# Designing a minibinder for ribosomal protein L7ae

The target is 50S ribosomal protein L7ae from Tumebacillus.

Target sequence: MNDGRIYNLLGLAMRAGALTAGNDACMSSVRSGKAALAVIASDTGGNAKKKYADKCKHYGVPLVELGTKDSLGHAVGKAQNAILVLTDRGFAHRILQLTGENIGGEAH

Starting binder sequence: SPEEDEALRELIEIILYSLPDQFRRIARHGGPAAAASARRALRLLEAGRLEALARQLEEMIRRGLPEDGQQEKSFRFAVRYLREYAARQ

The predicted pose of the binder on its target:
Amino acid sequence: MNDGRIYNLLGLAMRAGALTAGNDACMSSVRSGKAALAVIASDTGGNAKKKYADKCKHYGVPLVELGTKDSLGHAVGKAQNAILVLTDRGFAHRILQLTGENIGGEAH
Amino acid sequence: SPEEDEALRELIEIILYSLPDQFRRIARHGGPAAAASARRALRLLEAGRLEALARQLEEMIRRGLPEDGQQEKSFRFAVRYLREYAARQ
């Protein structure tokens, strides 16, 4: 299971200045081309998930569904957080690899 | 420990994957002196001279070459871990 490694990398990304949190900042990053990867909590409402899925598709930003609002919140020092954006290509690339391994490793 | 060494190697790979694009942005926006600094940093990265790369990143921070506070934070983060990795070699 790569979930613990992914949360550790989210914490490191926060410390590296490579992570943006919050709805307005994340949407701005997606629209501006600064977003390398968007991460949305699995327990986020359906309307919000559709909004981010549509915008990420439009701007060519990968989107993964991971964790809960509680777990993503703890990664960024908040009680809860529905959406994160990685603005660093190194962290984004590694996290995408780990999420691909979680989906069963062979499902490329 | 082997786990700590693997985690550090992983982090170094992340840092080195990310830096070339950041250097190119500085070179594009910063003028000839910034471009020279960024090209020097890229050469050190390509040569595997990680301690020298950390010193070059510190110089770029001192000269105000990062584009914003988040890029400066990224460079400071890189300096810390490049030095830790170099010390273990």

All structures and binding effects described here are computed, and none has been measured.

## 1. Binder positions 11, 73 and 74

Problem: What do L11->V, K73->Y and S74->P do to the starting binder?

Solution: They bring a large predicted loss, so the starting design remains the baseline. In helix 1, L11 rests against the target's L12 and F91, whereas the shorter valine only grazes L12. In helix 4, Y73 gives up the lysine's contacts with target R15, A16 and G17. Proline has no backbone NH to donate, and P74 loses the backbone hydrogen bond to target A16. Any of these could contribute.

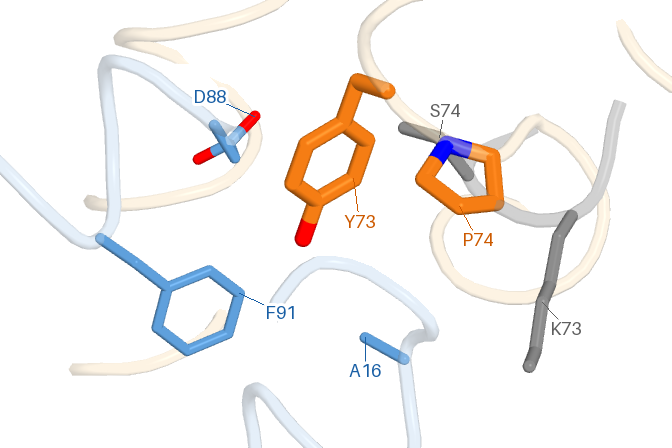
K73->Y and S74->P near target A16, D88 and F91, with the old binder overlaid on the new pose; old side chains are gray, new ones orange and target residues blue. In every panel, a dashed line is a polar contact in that particular model; the text counts only contacts that most of the models share.

## 2. Binder positions 21, 73 and 74

Problem: How does a mutant with D21->H, K73->Q and S74->R fare?

Solution: The combination is predicted to be advantageous and becomes the baseline. H21 replaces a salt bridge to target R89 with a hydrogen bond and packing. Q73 hydrogen-bonds to the backbone of target R15. R74 keeps the backbone bond to target A16, and its long side chain adds hydrogen bonds to the G17 backbone and to both the backbone and side chain of T87. Binder Q22 also gains a bond to target D88. Exposed loop backbone suits such polar partners, though this mutant cannot apportion the credit.

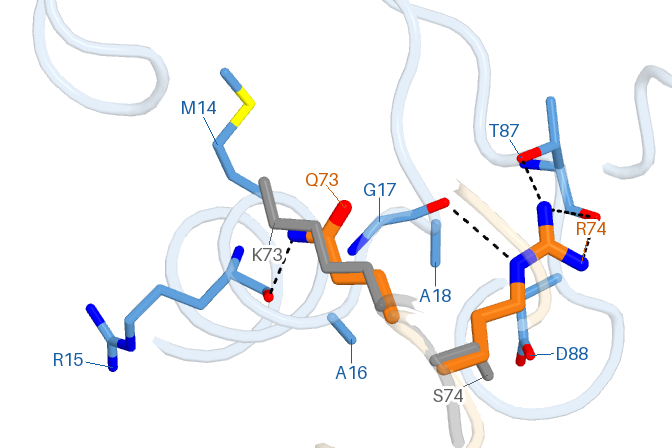
K73->Q and S74->R beside target M14 through A18, T87 and D88.

## 3. Binder position 20

Problem: What follows from P20->Y in helix 1?

Solution: It is predicted to be harmful, and the baseline stands. Neither proline nor tyrosine makes lasting contact with the target. Elsewhere, binder Q22 loses its hydrogen bond to target D88, while binder Q70 gains one to the target's G17 backbone. These contacts do not clearly explain the result; the proline may help shape the helix.

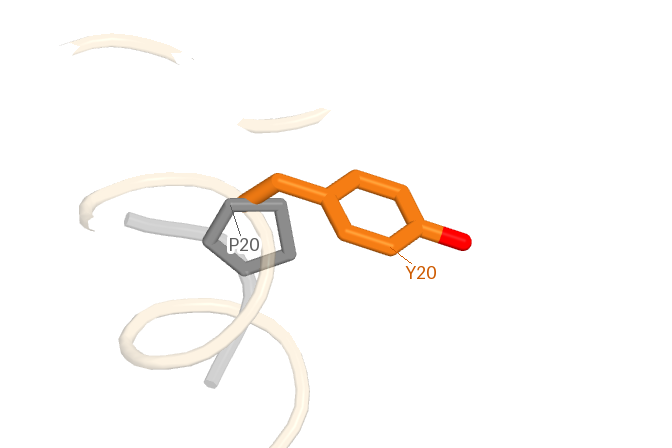
P20->Y, with no target residue near enough to draw.

## 4. Binder positions 10, 70 and 77

Problem: What happens with E10->D, Q70->H and F77->I together?

Solution: The mutant is predicted to be severely damaging and is dropped. In the baseline, E10 forms salt bridges with target R5 and R94, Q70 brushes the target around G17, and F77 lies against target L12, A16 and F91. The mutant cannot be placed reliably, so its contacts are unknown. Shortening the acid and removing the aromatic ring are both plausible causes.

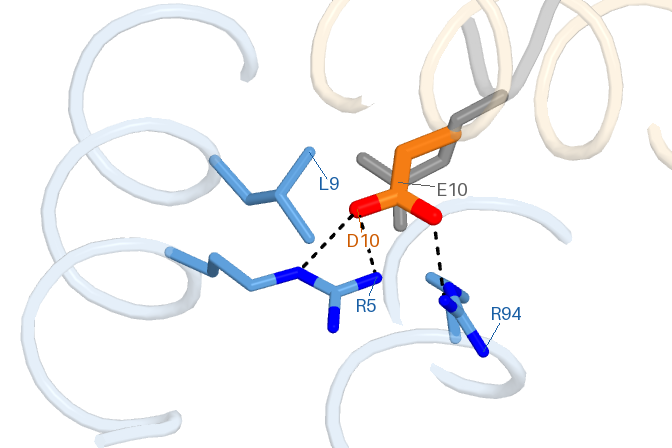
E10->D with target R5, L9 and R94.

## 5. Binder positions 10, 18 and 74

Problem: How do E10->D, S18->N and R74->V affect the baseline?

Solution: The result is a large predicted loss, and none is kept. Aspartate, one carbon shorter than glutamate, still pairs with target R94 but no longer with R5. N18 preserves the serine's hydrogen bond to target D88, although binder Q22 loses its own. V74 forfeits all of the arginine's bonds to target A16, G17 and T87. The thinner polar network probably matters, but no single substitution is isolated.

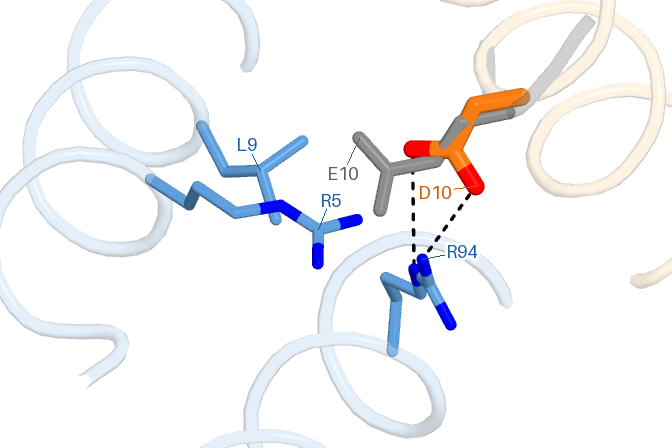
E10->D beside target R5, L9 and R94.

## 6. Binder position 17

Problem: What is the effect of Y17->L?

Solution: Leucine is predicted to be harmful, so tyrosine stays. The tyrosine ring spreads from helix 1 across R89, G90 and H93 of a target helix. Leucine keeps G90 and H93 but misses R89, which suggests that this surface needs breadth and reach as well as hydrophobicity.

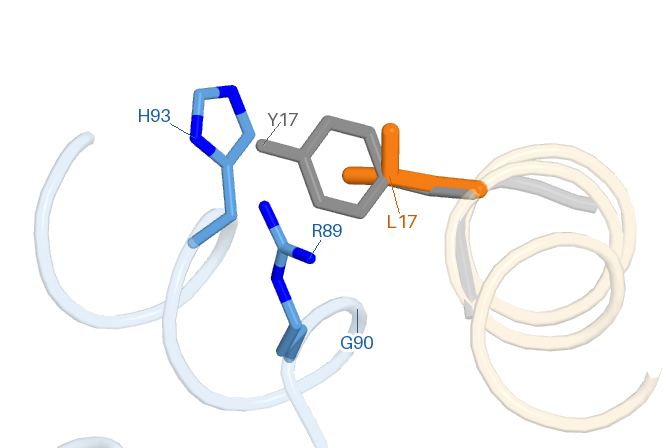
Y17->L against target R89, G90 and H93.

## 7. Binder positions 14, 17 and 74

Problem: Where do I14->V, Y17->M and R74->K lead?

Solution: They lead to a predicted loss, leaving the baseline unchanged. V14 retains the isoleucine's partners, target G90, F91 and R94. M17, like leucine, misses target R89. K74 touches target A18 and forms a salt bridge with D88, but lacks the arginine's bonds to A16, G17 and T87. Binder H21 and Q22 lose hydrogen bonds too. Lysine preserves the charge without reproducing the network, though its share of the loss is unknown.

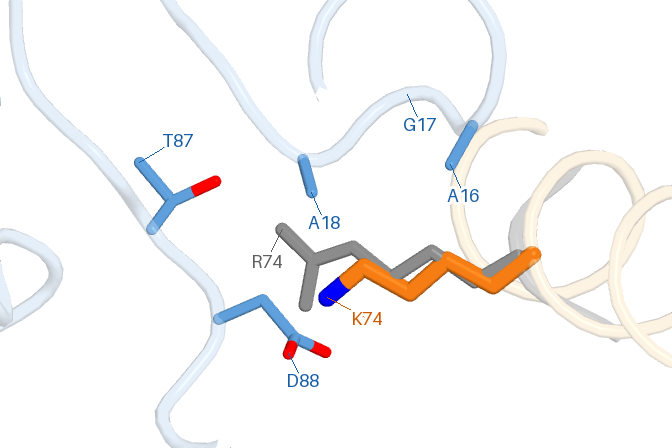
R74->K among target A16, G17, A18, T87 and D88.

## 8. Binder position 14

Problem: What does I14->N do on its own?

Solution: It is predicted to be very damaging and is rejected. The isoleucine in helix 1 nestles against target G90, F91 and R94, while the mutant yields no trustworthy binding arrangement. A polar amide is probably a poor match for a patch built from glycine, an aromatic ring and the hydrocarbon part of an arginine.

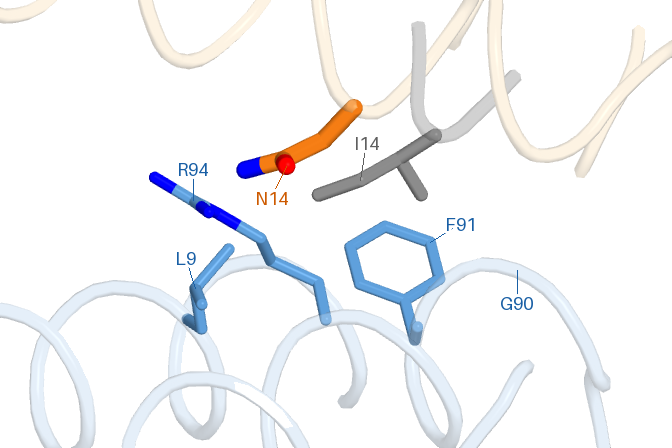
I14->N near target L9, G90, F91 and R94.

## 9. Binder positions 10, 17 and 18

Problem: How does helix 1 respond to E10->Y, Y17->E and S18->H?

Solution: A large predicted loss rules this mutant out. Its position on the target is too uncertain for new contacts to be read. Y10 lacks the charge that pairs with target R5 and R94, E17 lacks the ring that covers R89, G90 and H93, and H18 adds bulk where serine bonds to target D88. Their effects cannot be separated.

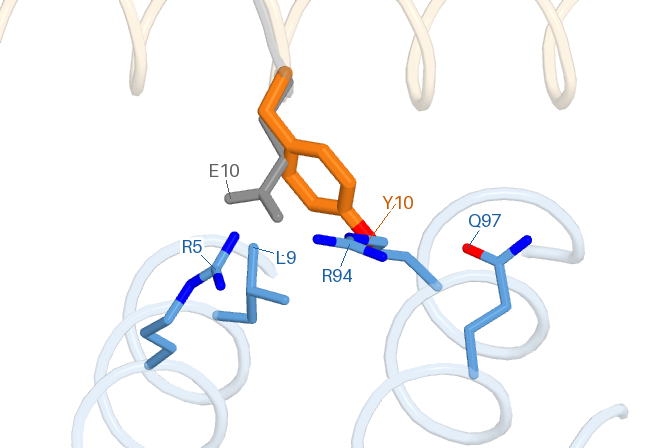
E10->Y with target R5, L9, R94 and Q97, the mutant overlaid on the earlier design's pose.

## 10. Binder position 77

Problem: What comes of F77->L in helix 4?

Solution: The substitution is predicted to be strongly harmful, and F77 is retained. Phenylalanine spans target L12, A16 and F91, but leucine reaches only A16. A new salt bridge between binder R74 and target D88 does not compensate. The large ring appears necessary to cover this hydrophobic patch, which spans two target helices.

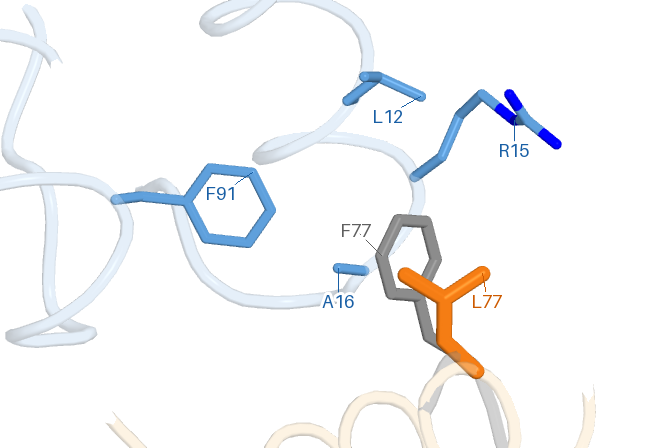
F77->L facing target L12, R15, A16 and F91.

## 11. Binder positions 22, 73 and 86

Problem: What changes with Q22->M, Q73->K and A86->V?

Solution: The set is predicted to be tolerated, with no real gain, so the baseline is kept. M22 loses the hydrogen bond to target D88, while binder R74 picks up a salt bridge there. K73 still lies against target A16 and G17 but drops the bond to the R15 backbone. Position 86 stays clear of the target. The lost bonds seem dispensable, unless the new salt bridge offsets them.

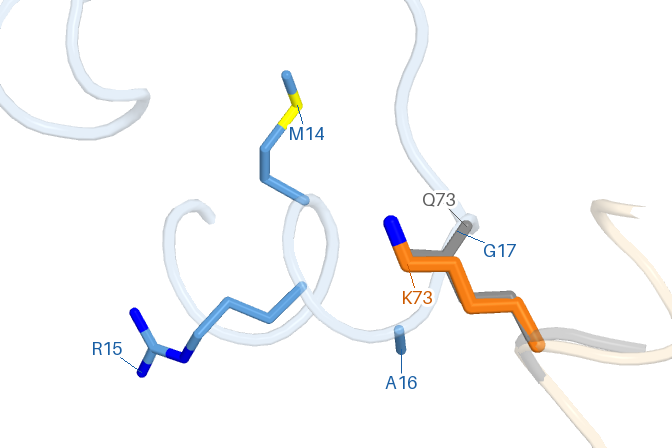
Q73->K beside target M14, R15, A16 and G17.

## 12. Binder position 21

Problem: What if H21->D restores the starting residue?

Solution: The reversal is predicted to be harmless but no better, and H21 stays. Histidine touches and hydrogen-bonds to target R89, whereas aspartate forms a salt bridge with it. Either seems to serve. This suggests that the gain in mutant 2 comes mainly from helix 4, and mutant 11 points tentatively to R74 over Q73.

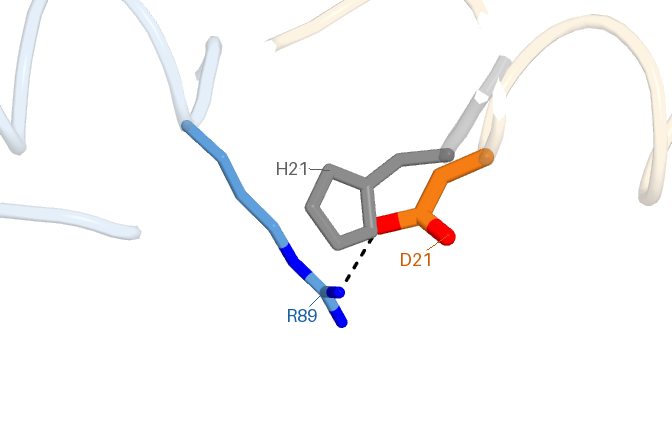
H21->D next to target R89.

## 13. Binder positions 22, 70 and 77

Problem: How do Q22->R, Q70->E and F77->S perform together?

Solution: They are predicted to be highly damaging and are discarded. No dependable model of the complex emerges. In the baseline, Q22 bonds to target D88, Q70 makes only glancing contact, and F77 covers target L12, A16 and F91. Since even leucine falls short at position 77, the small, polar serine is a likely cause, though the two new charges may contribute.

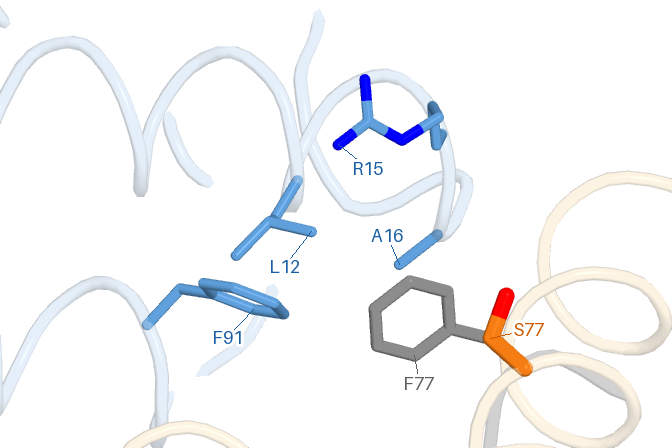
F77->S with target L12, R15, A16 and F91, the mutant overlaid on the earlier design's pose.

## 14. Binder position 18

Problem: What is the consequence of S18->G?

Solution: Glycine is predicted to be helpful, and this mutant becomes the baseline. The serine's hydrogen bond to target D88 disappears, and G18 only skims target D88, R89 and G90. Binder Y17 gains a hydrogen bond to target H93, while binder H21 and Q22 lose theirs to R89 and D88. Lost bonds do not explain a gain; removing the side chain may let helix 1 settle more comfortably against the target.

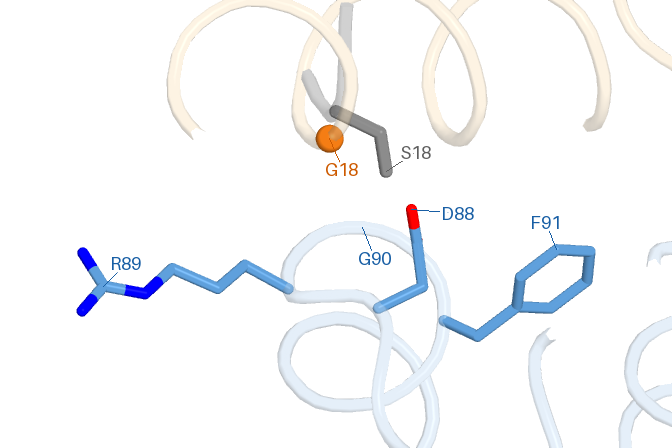
S18->G opposite target D88, R89, G90 and F91.

## 15. Binder position 14

Problem: How does I14->N behave with G18 in place?

Solution: It gives a large predicted loss, so I14 remains. Asparagine keeps contact with target R94 but loses G90 and F91, and a regained hydrogen bond from binder H21 to target R89 does not make up for it. This supports the inference that position 14 needs nonpolar packing.

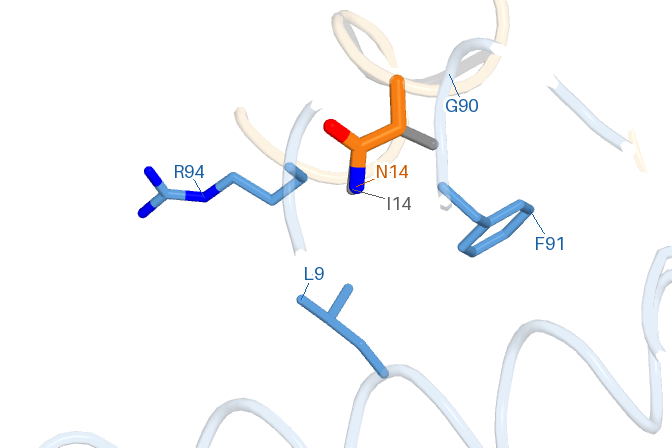
I14->N alongside target L9, G90, F91 and R94.

## 16. Binder position 14

Problem: What about I14->R?

Solution: Arginine is predicted to be severely damaging and is not adopted. The isoleucine's fit against target G90, F91 and R94 gives way to a complex that cannot be modelled with confidence. A long, positive side chain probably suits neither the nonpolar patch nor the like charge of target R94.

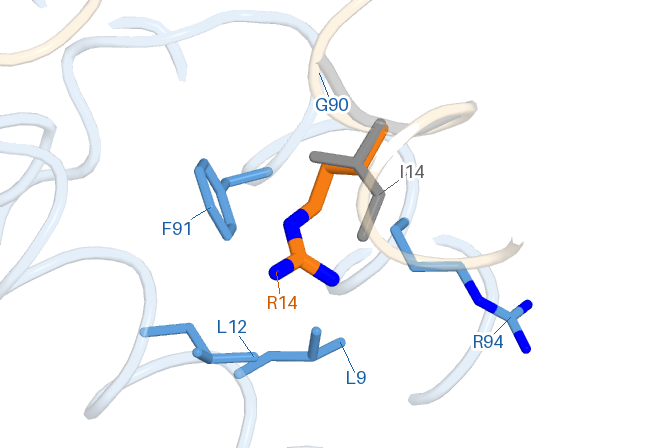
I14->R with target L9, L12, G90, F91 and R94, the mutant overlaid on the earlier design's pose.

## 17. Binder positions 11, 17 and 21

Problem: What results from L11->F, Y17->E and H21->Y?

Solution: The predicted loss is large, and the baseline holds. F11 touches target L12 instead of F91. E17 keeps target G90 and H93, including the hydrogen bond, but loses R89. Y21 still rests on target R89 and adds a bond to the target's G33 backbone, while binder F77 loses contact with target R15. The altered packing at positions 11 and 17 may be responsible, but neither is isolated here.

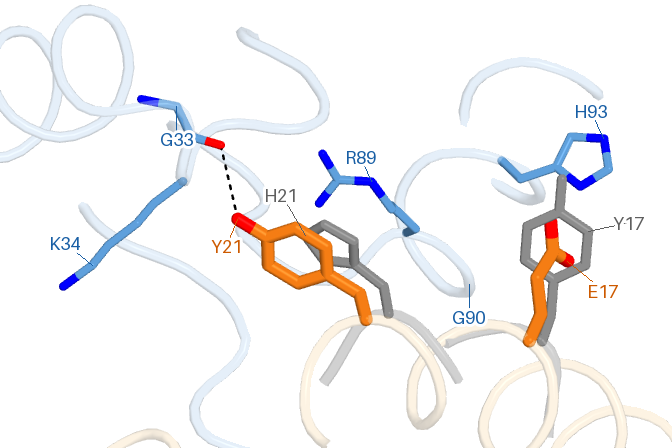
Y17->E and H21->Y near target G33, K34, R89, G90 and H93.

## The final design

The best design is mutant 14, carrying S18->G, D21->H, K73->Q and S74->R. It shows a large predicted gain over the start, and its interface is modelled with confidence.

Final binder sequence: SPEEDEALRELIEIILYGLPHQFRRIARHGGPAAAASARRALRLLEAGRLEALARQLEEMIRRGLPEDGQQEQRFRFAVRYLREYAARQ

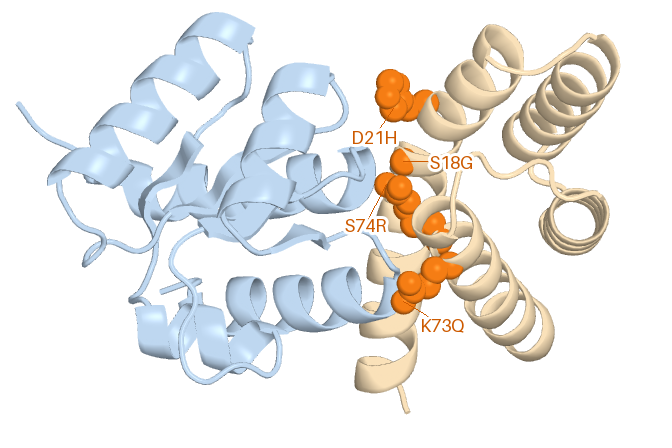
The whole final complex, with the target pale blue, the binder pale orange and side chains that differ from the start as orange spheres.

## What this target wants from a binder

The predictions favor a nonpolar center around the target's F91. Binder I14 and F77 have the clearest support: position 14 wants a hydrophobic side chain and position 77 a large aromatic one. L11 joins them, though it is only tested alongside other substitutions. Y17 supplies a broad ring across target R89, G90 and H93, and its neighbor at 18 does best as glycine.

Around that center, the predictions favor E10 reaching both target R5 and R94, and R74 bonding to target A16 and T87, although that evidence comes from combined substitutions. Position 21 accepts histidine or aspartate opposite target R89, and positions 22 and 73 appear flexible.

They disfavor polar or charged residues at 14, smaller side chains at 17 and 77, and tyrosine in place of P20, even though that proline makes no lasting contact with the target.